Researcher: A tyrosine on a helix stands out in this site on the target, a DUF4258 domain-containing protein from Polaribacter.

The target sequence, possibly a single domain, is: MLIKRIGYYLVGLSIGSVAVYFFWQKKDASFDYGMDARTLKTIRIRKRLFSEEAKIAMEKYNIDTLKISTILYTGDVDFGKGNPRQKPCAEYYVTGKKELENVNLIIKRCDSTATIEKVIVD

The starting nanobody is: QVQLVESGGGLAQAGGSLRLSCAASGRISSNYHFAWFRQPPGKEREFVAAGSWSTGSTYYADSVKGRFTISRDNAKNTVYLQMNSLKPEDTAVYYCAAYPDYPTDSEDPEIYWGQGTQVTVSS

How do they meet?

Modeller: The binder's CDR3 loop covers that tyrosine, Tyr73, and reaches the target's Arg44 and Ile45, while CDR1 and CDR2 meet its Leu66. All structures and outcomes here are computed, not measured.

Researcher: Take serine in place of the binder's Thr55, which has no lasting contact, and phenylalanine in place of Ile111, which rests against target Tyr73.

Modeller: The pair is predicted to weaken binding greatly, and no reliable pose emerges. The ring may crowd Tyr73, though neither mutation is isolated.

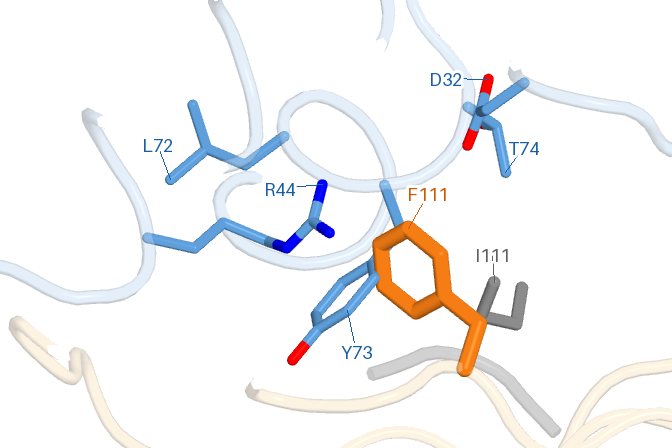
Phenylalanine (orange) in place of Ile111 (gray), overlaid on the earlier pose, with target Tyr73 and Thr74 (blue). Here and below, any dashes link polar atoms that lie close in one sampled model; some don't hold up in repeat predictions, and the text doesn't count them.

Researcher: What about histidine in place of Ala50, a CDR2 residue against target Leu66?

Modeller: It is far inferior by the score, with no dependable placement. There is probably too little room for a ring.

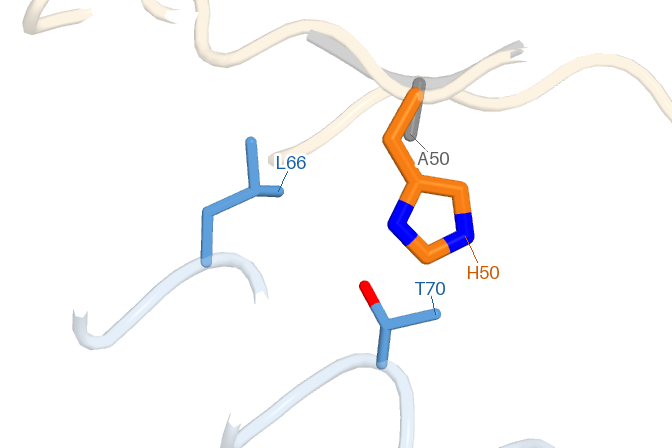
Histidine in place of Ala50, overlaid near target Leu66 and Thr70.

Researcher: In CDR3, Tyr99 hydrogen-bonds to target Thr70 and contacts Tyr73, while Pro103 touches Ile45. Suppose we put leucine in place of Tyr99 and glutamate in place of Pro103?

Modeller: That is expected to reduce affinity sharply, and the pose is uncertain. Leucine lacks the hydroxyl and glutamate the rigid ring; either loss could matter.

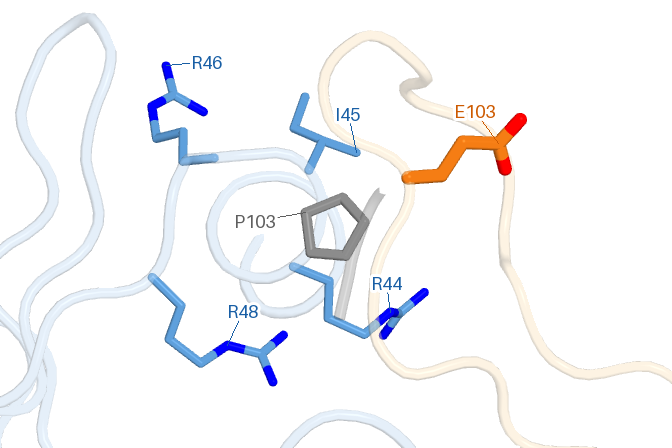
Glutamate in place of Pro103, overlaid near target Arg44, Ile45 and Arg48.

Researcher: And arginine in place of Asp101? That CDR3 aspartate hydrogen-bonds to target Thr65 and Ser69, with backbone bonds to Arg48 and Ser69.

Modeller: It is predicted to diminish binding severely, leaving no trustworthy pose. A long, positive side chain probably cannot reproduce a short carboxylate's bonds.

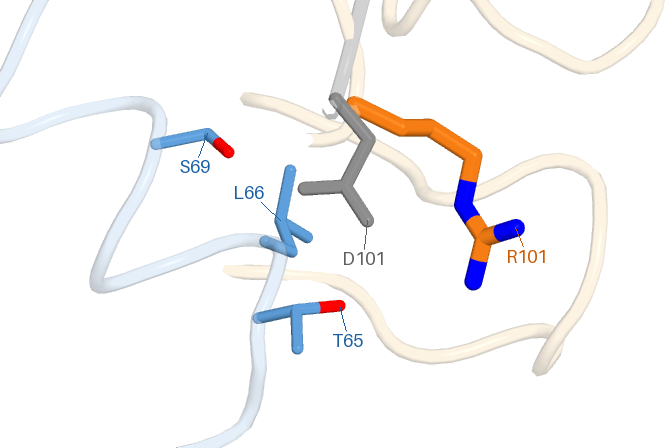
Arginine in place of Asp101, overlaid near target Thr65 and Ser69.

Researcher: How about asparagine in place of Asp101, with glutamate in place of Gly51, which grazes target Leu66?

Modeller: This variant is far inferior by the score and cannot be placed reliably. Asparagine keeps the shape without the charge, but added bulk at 51 could equally be responsible.

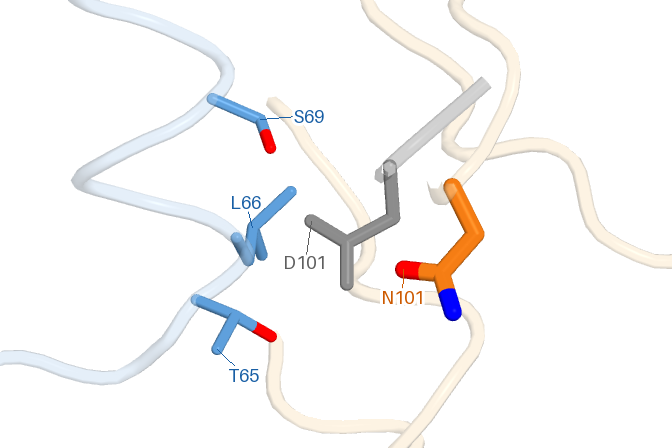
Asparagine in place of Asp101, overlaid near target Thr65, Leu66 and Ser69.

Researcher: Or serine in place of Asp101 and alanine in place of Pro103, the neighbour of target Ile45?

Modeller: Together they are predicted to weaken binding greatly. The pose is unresolved; perhaps the smaller side chains fall short of their partners.

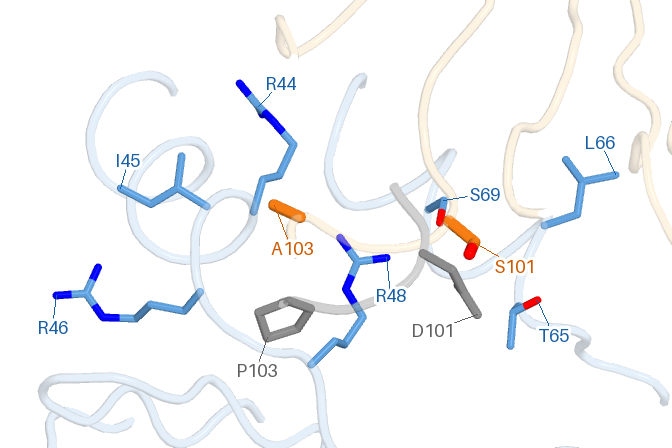
Serine in place of Asp101 and alanine in place of Pro103, with target Ile45, Thr65 and Ser69.

Researcher: Consider glutamate in place of Ser106, which has no steady partner, and methionine in place of Ile111, against target Tyr73.

Modeller: These CDR3 mutations are predicted to strengthen binding, and the variant becomes the baseline. Met111 contacts both target Tyr73 and Thr74, while Glu106 stays free. Methionine's flexible reach may help, though its effect is not isolated.

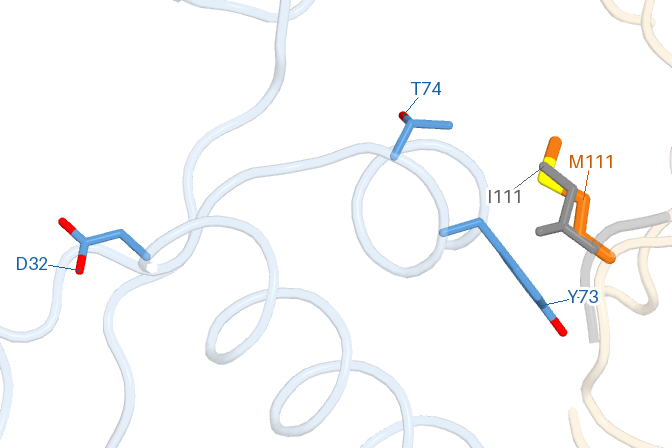
Methionine in place of Ile111, with target Tyr73 and Thr74.

Researcher: From there, what about leucine in place of Ala50, now just brushing target Leu66, and isoleucine in place of Met111, against Tyr73 and Thr74?

Modeller: They are expected to reduce affinity steeply, with no clear pose. The starting design accommodates isoleucine, so bulk at 50 is the likelier cause.

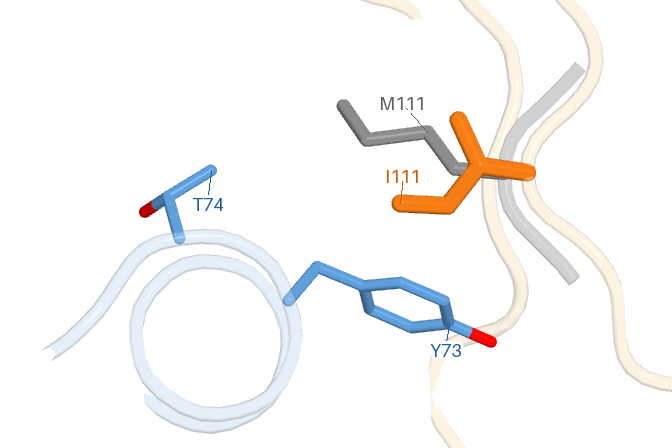
Isoleucine in place of Met111, overlaid near target Tyr73 and Thr74.

Researcher: Take asparagine in place of Ser57, which hydrogen-bonds from CDR2 to target Asp64, and aspartate in place of Glu107, which lacks a stable contact.

Modeller: This is superior by the score, and both are carried forward. Asn57 keeps the bond and Asp107 remains free. A backbone bond to target Tyr73 passes from binder Pro109 to Pro100. The loop may settle differently, but the contacts don't clearly explain the gain.

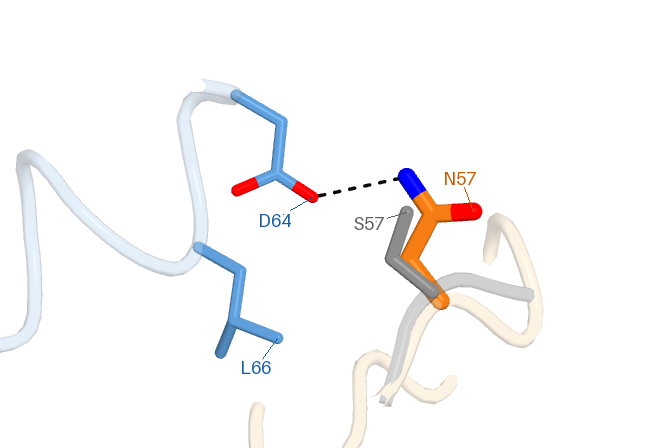
Asparagine in place of Ser57, with target Asp64 and Leu66.

Researcher: CDR3's Pro109 touches target Ile45 and makes a backbone hydrogen bond to Arg44. What does tryptophan in place of Pro109 do?

Modeller: It is predicted to diminish binding greatly, and no convincing pose remains. The indole is probably too large for this spot.

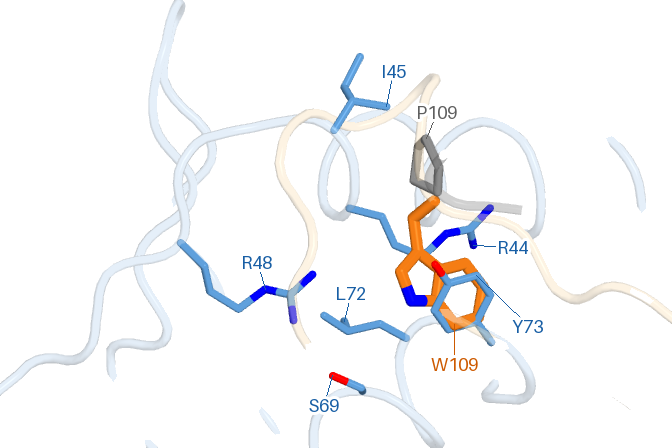
Tryptophan in place of Pro109, overlaid near target Arg44, Ile45 and Tyr73.

Researcher: And arginine in place of Tyr99, the partner of target Thr70 and Tyr73?

Modeller: By the score it is far inferior, with no settled pose. Like leucine earlier, arginine removes an aromatic ring that probably suits this helix face.

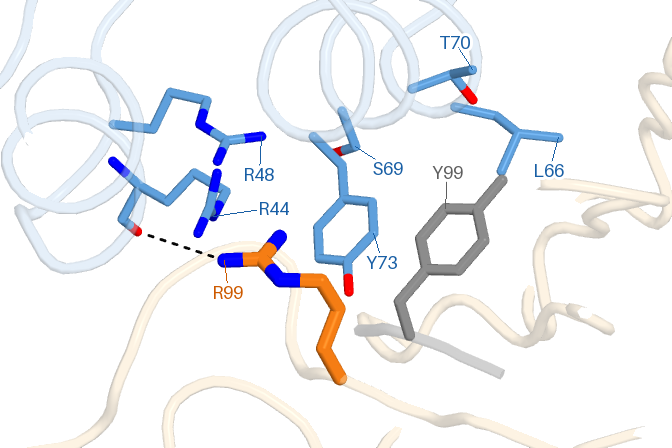
Arginine in place of Tyr99, with target Thr70 and Tyr73.

Researcher: What about glycine in place of Pro109, beside target Arg44 and Ile45?

Modeller: It is predicted to boost binding and joins the baseline. Gly109 keeps the Arg44 bond but loses Ile45. Binder Tyr99 now touches target Ser69, and binder Pro100 lies against Tyr73, moving its backbone bond to Ser69, while binder Asp101 loses its Ser69 bonds. Glycine's flexibility may let the loop reseat.

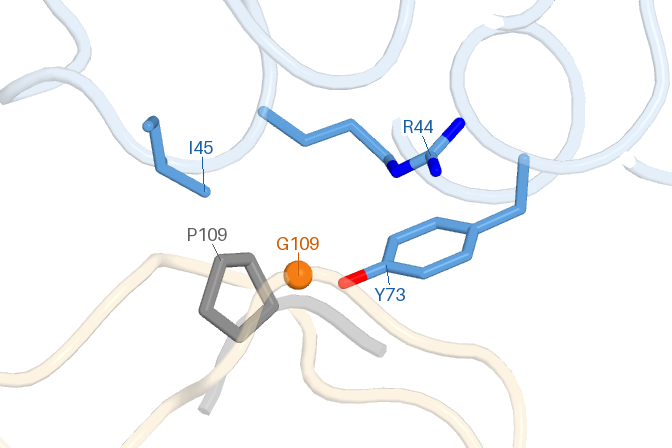
Glycine in place of Pro109, with the old binder overlaid on the new pose near target Arg44, Ile45 and Tyr73.

Researcher: Suppose we put phenylalanine in place of Ala50, which skims target Leu66, and tryptophan in place of Pro103, now against Arg44, Ile45 and Arg48?

Modeller: That is expected to reduce affinity greatly, and the placement is uncertain. Either large ring could crowd the interface.

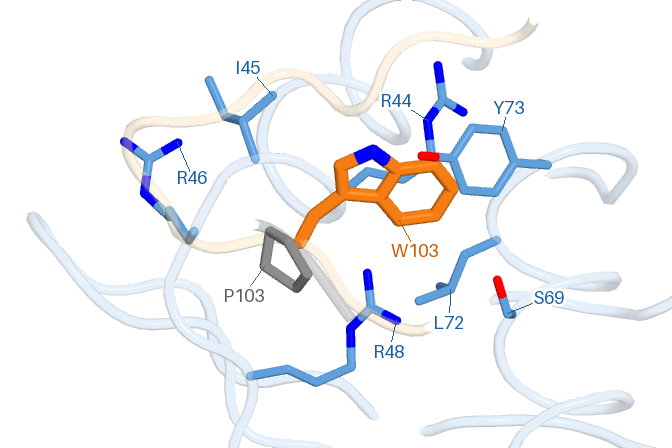
Tryptophan in place of Pro103, overlaid near target Arg44, Ile45 and Arg48.

Researcher: How about glutamate in place of Ala50, by target Leu66, and threonine in place of Tyr102, which grazes Arg48?

Modeller: The variant is far inferior by the score, without a reliable pose. Every variant enlarging position 50 fares badly, which points to glutamate, although threonine may contribute.

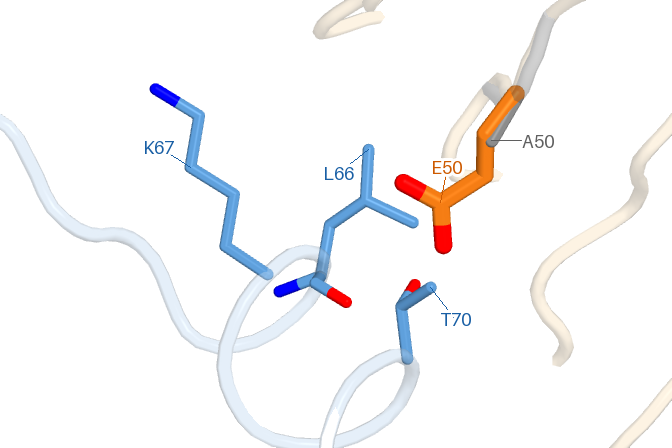
Glutamate in place of Ala50, overlaid near target Leu66, Lys67 and Thr70.

Researcher: And asparagine in place of His33, CDR1's contact with target Leu66, plus leucine in place of Pro103, against Arg44, Ile45 and Arg48?

Modeller: They are predicted to weaken binding, so the baseline stands. Asn33 still meets Leu66, but Leu103 retains only Ile45. Bonding to target Ser69 returns from binder Pro100 to Asp101. Losing contact with the arginines may be the cost, though either mutation could matter.

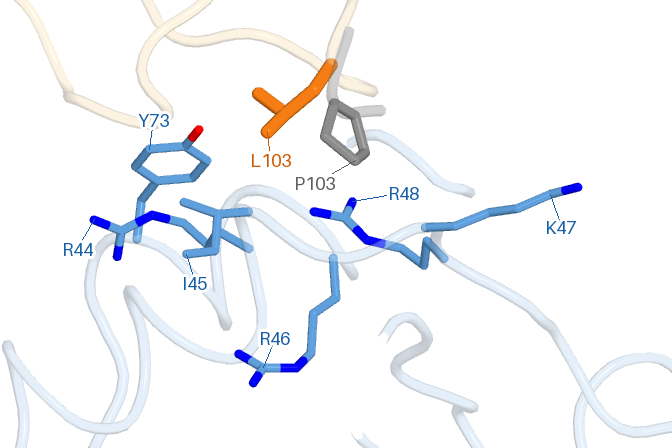
Leucine in place of Pro103, with target Arg44, Ile45 and Arg48.

Researcher: Which design is best overall?

Modeller: The one carrying Asn57, Glu106, Asp107, Gly109 and Met111. It is far superior to the start by the score, with a confidently predicted interface.

Its sequence is: QVQLVESGGGLAQAGGSLRLSCAASGRISSNYHFAWFRQPPGKEREFVAAGSWSTGNTYYADSVKGRFTISRDNAKNTVYLQMNSLKPEDTAVYYCAAYPDYPTDEDDGEMYWGQGTQVTVSS

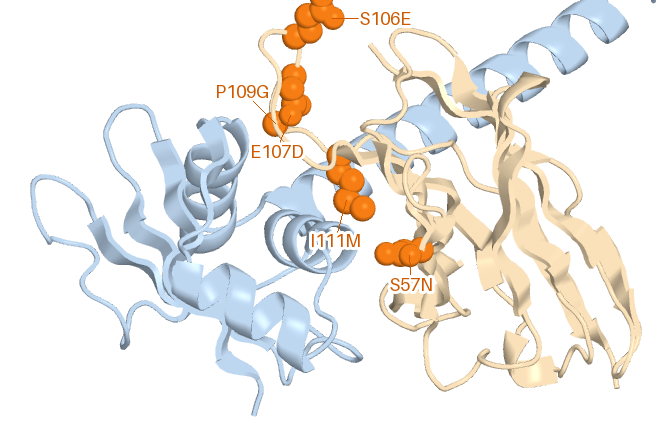
The final complex, with the target pale blue, the binder pale orange and side chains differing from the start as orange spheres.

Researcher: What does this target want from a binder?

Modeller: The predictions favor a closely fitted CDR3: tyrosine at 99 against target Thr70 and Tyr73, a short acidic residue at 101 bonding to Thr65, and prolines at 100 and 103 against Tyr73 and the Ile45 patch, respectively. Glycine suits 109, flexible methionine appears to suit 111, and binder Glu110 forms a salt bridge with target Lys41.

Elsewhere, binder His33 and Tyr59 lay their rings against target Leu66, and a small polar residue at 57 bonds to target Asp64. The predictions favor keeping position 50 small and avoiding bulk at 109 or arginine at 99 or 101. Replacing Pro103 also looks unfavorable, though that evidence comes only from paired mutations.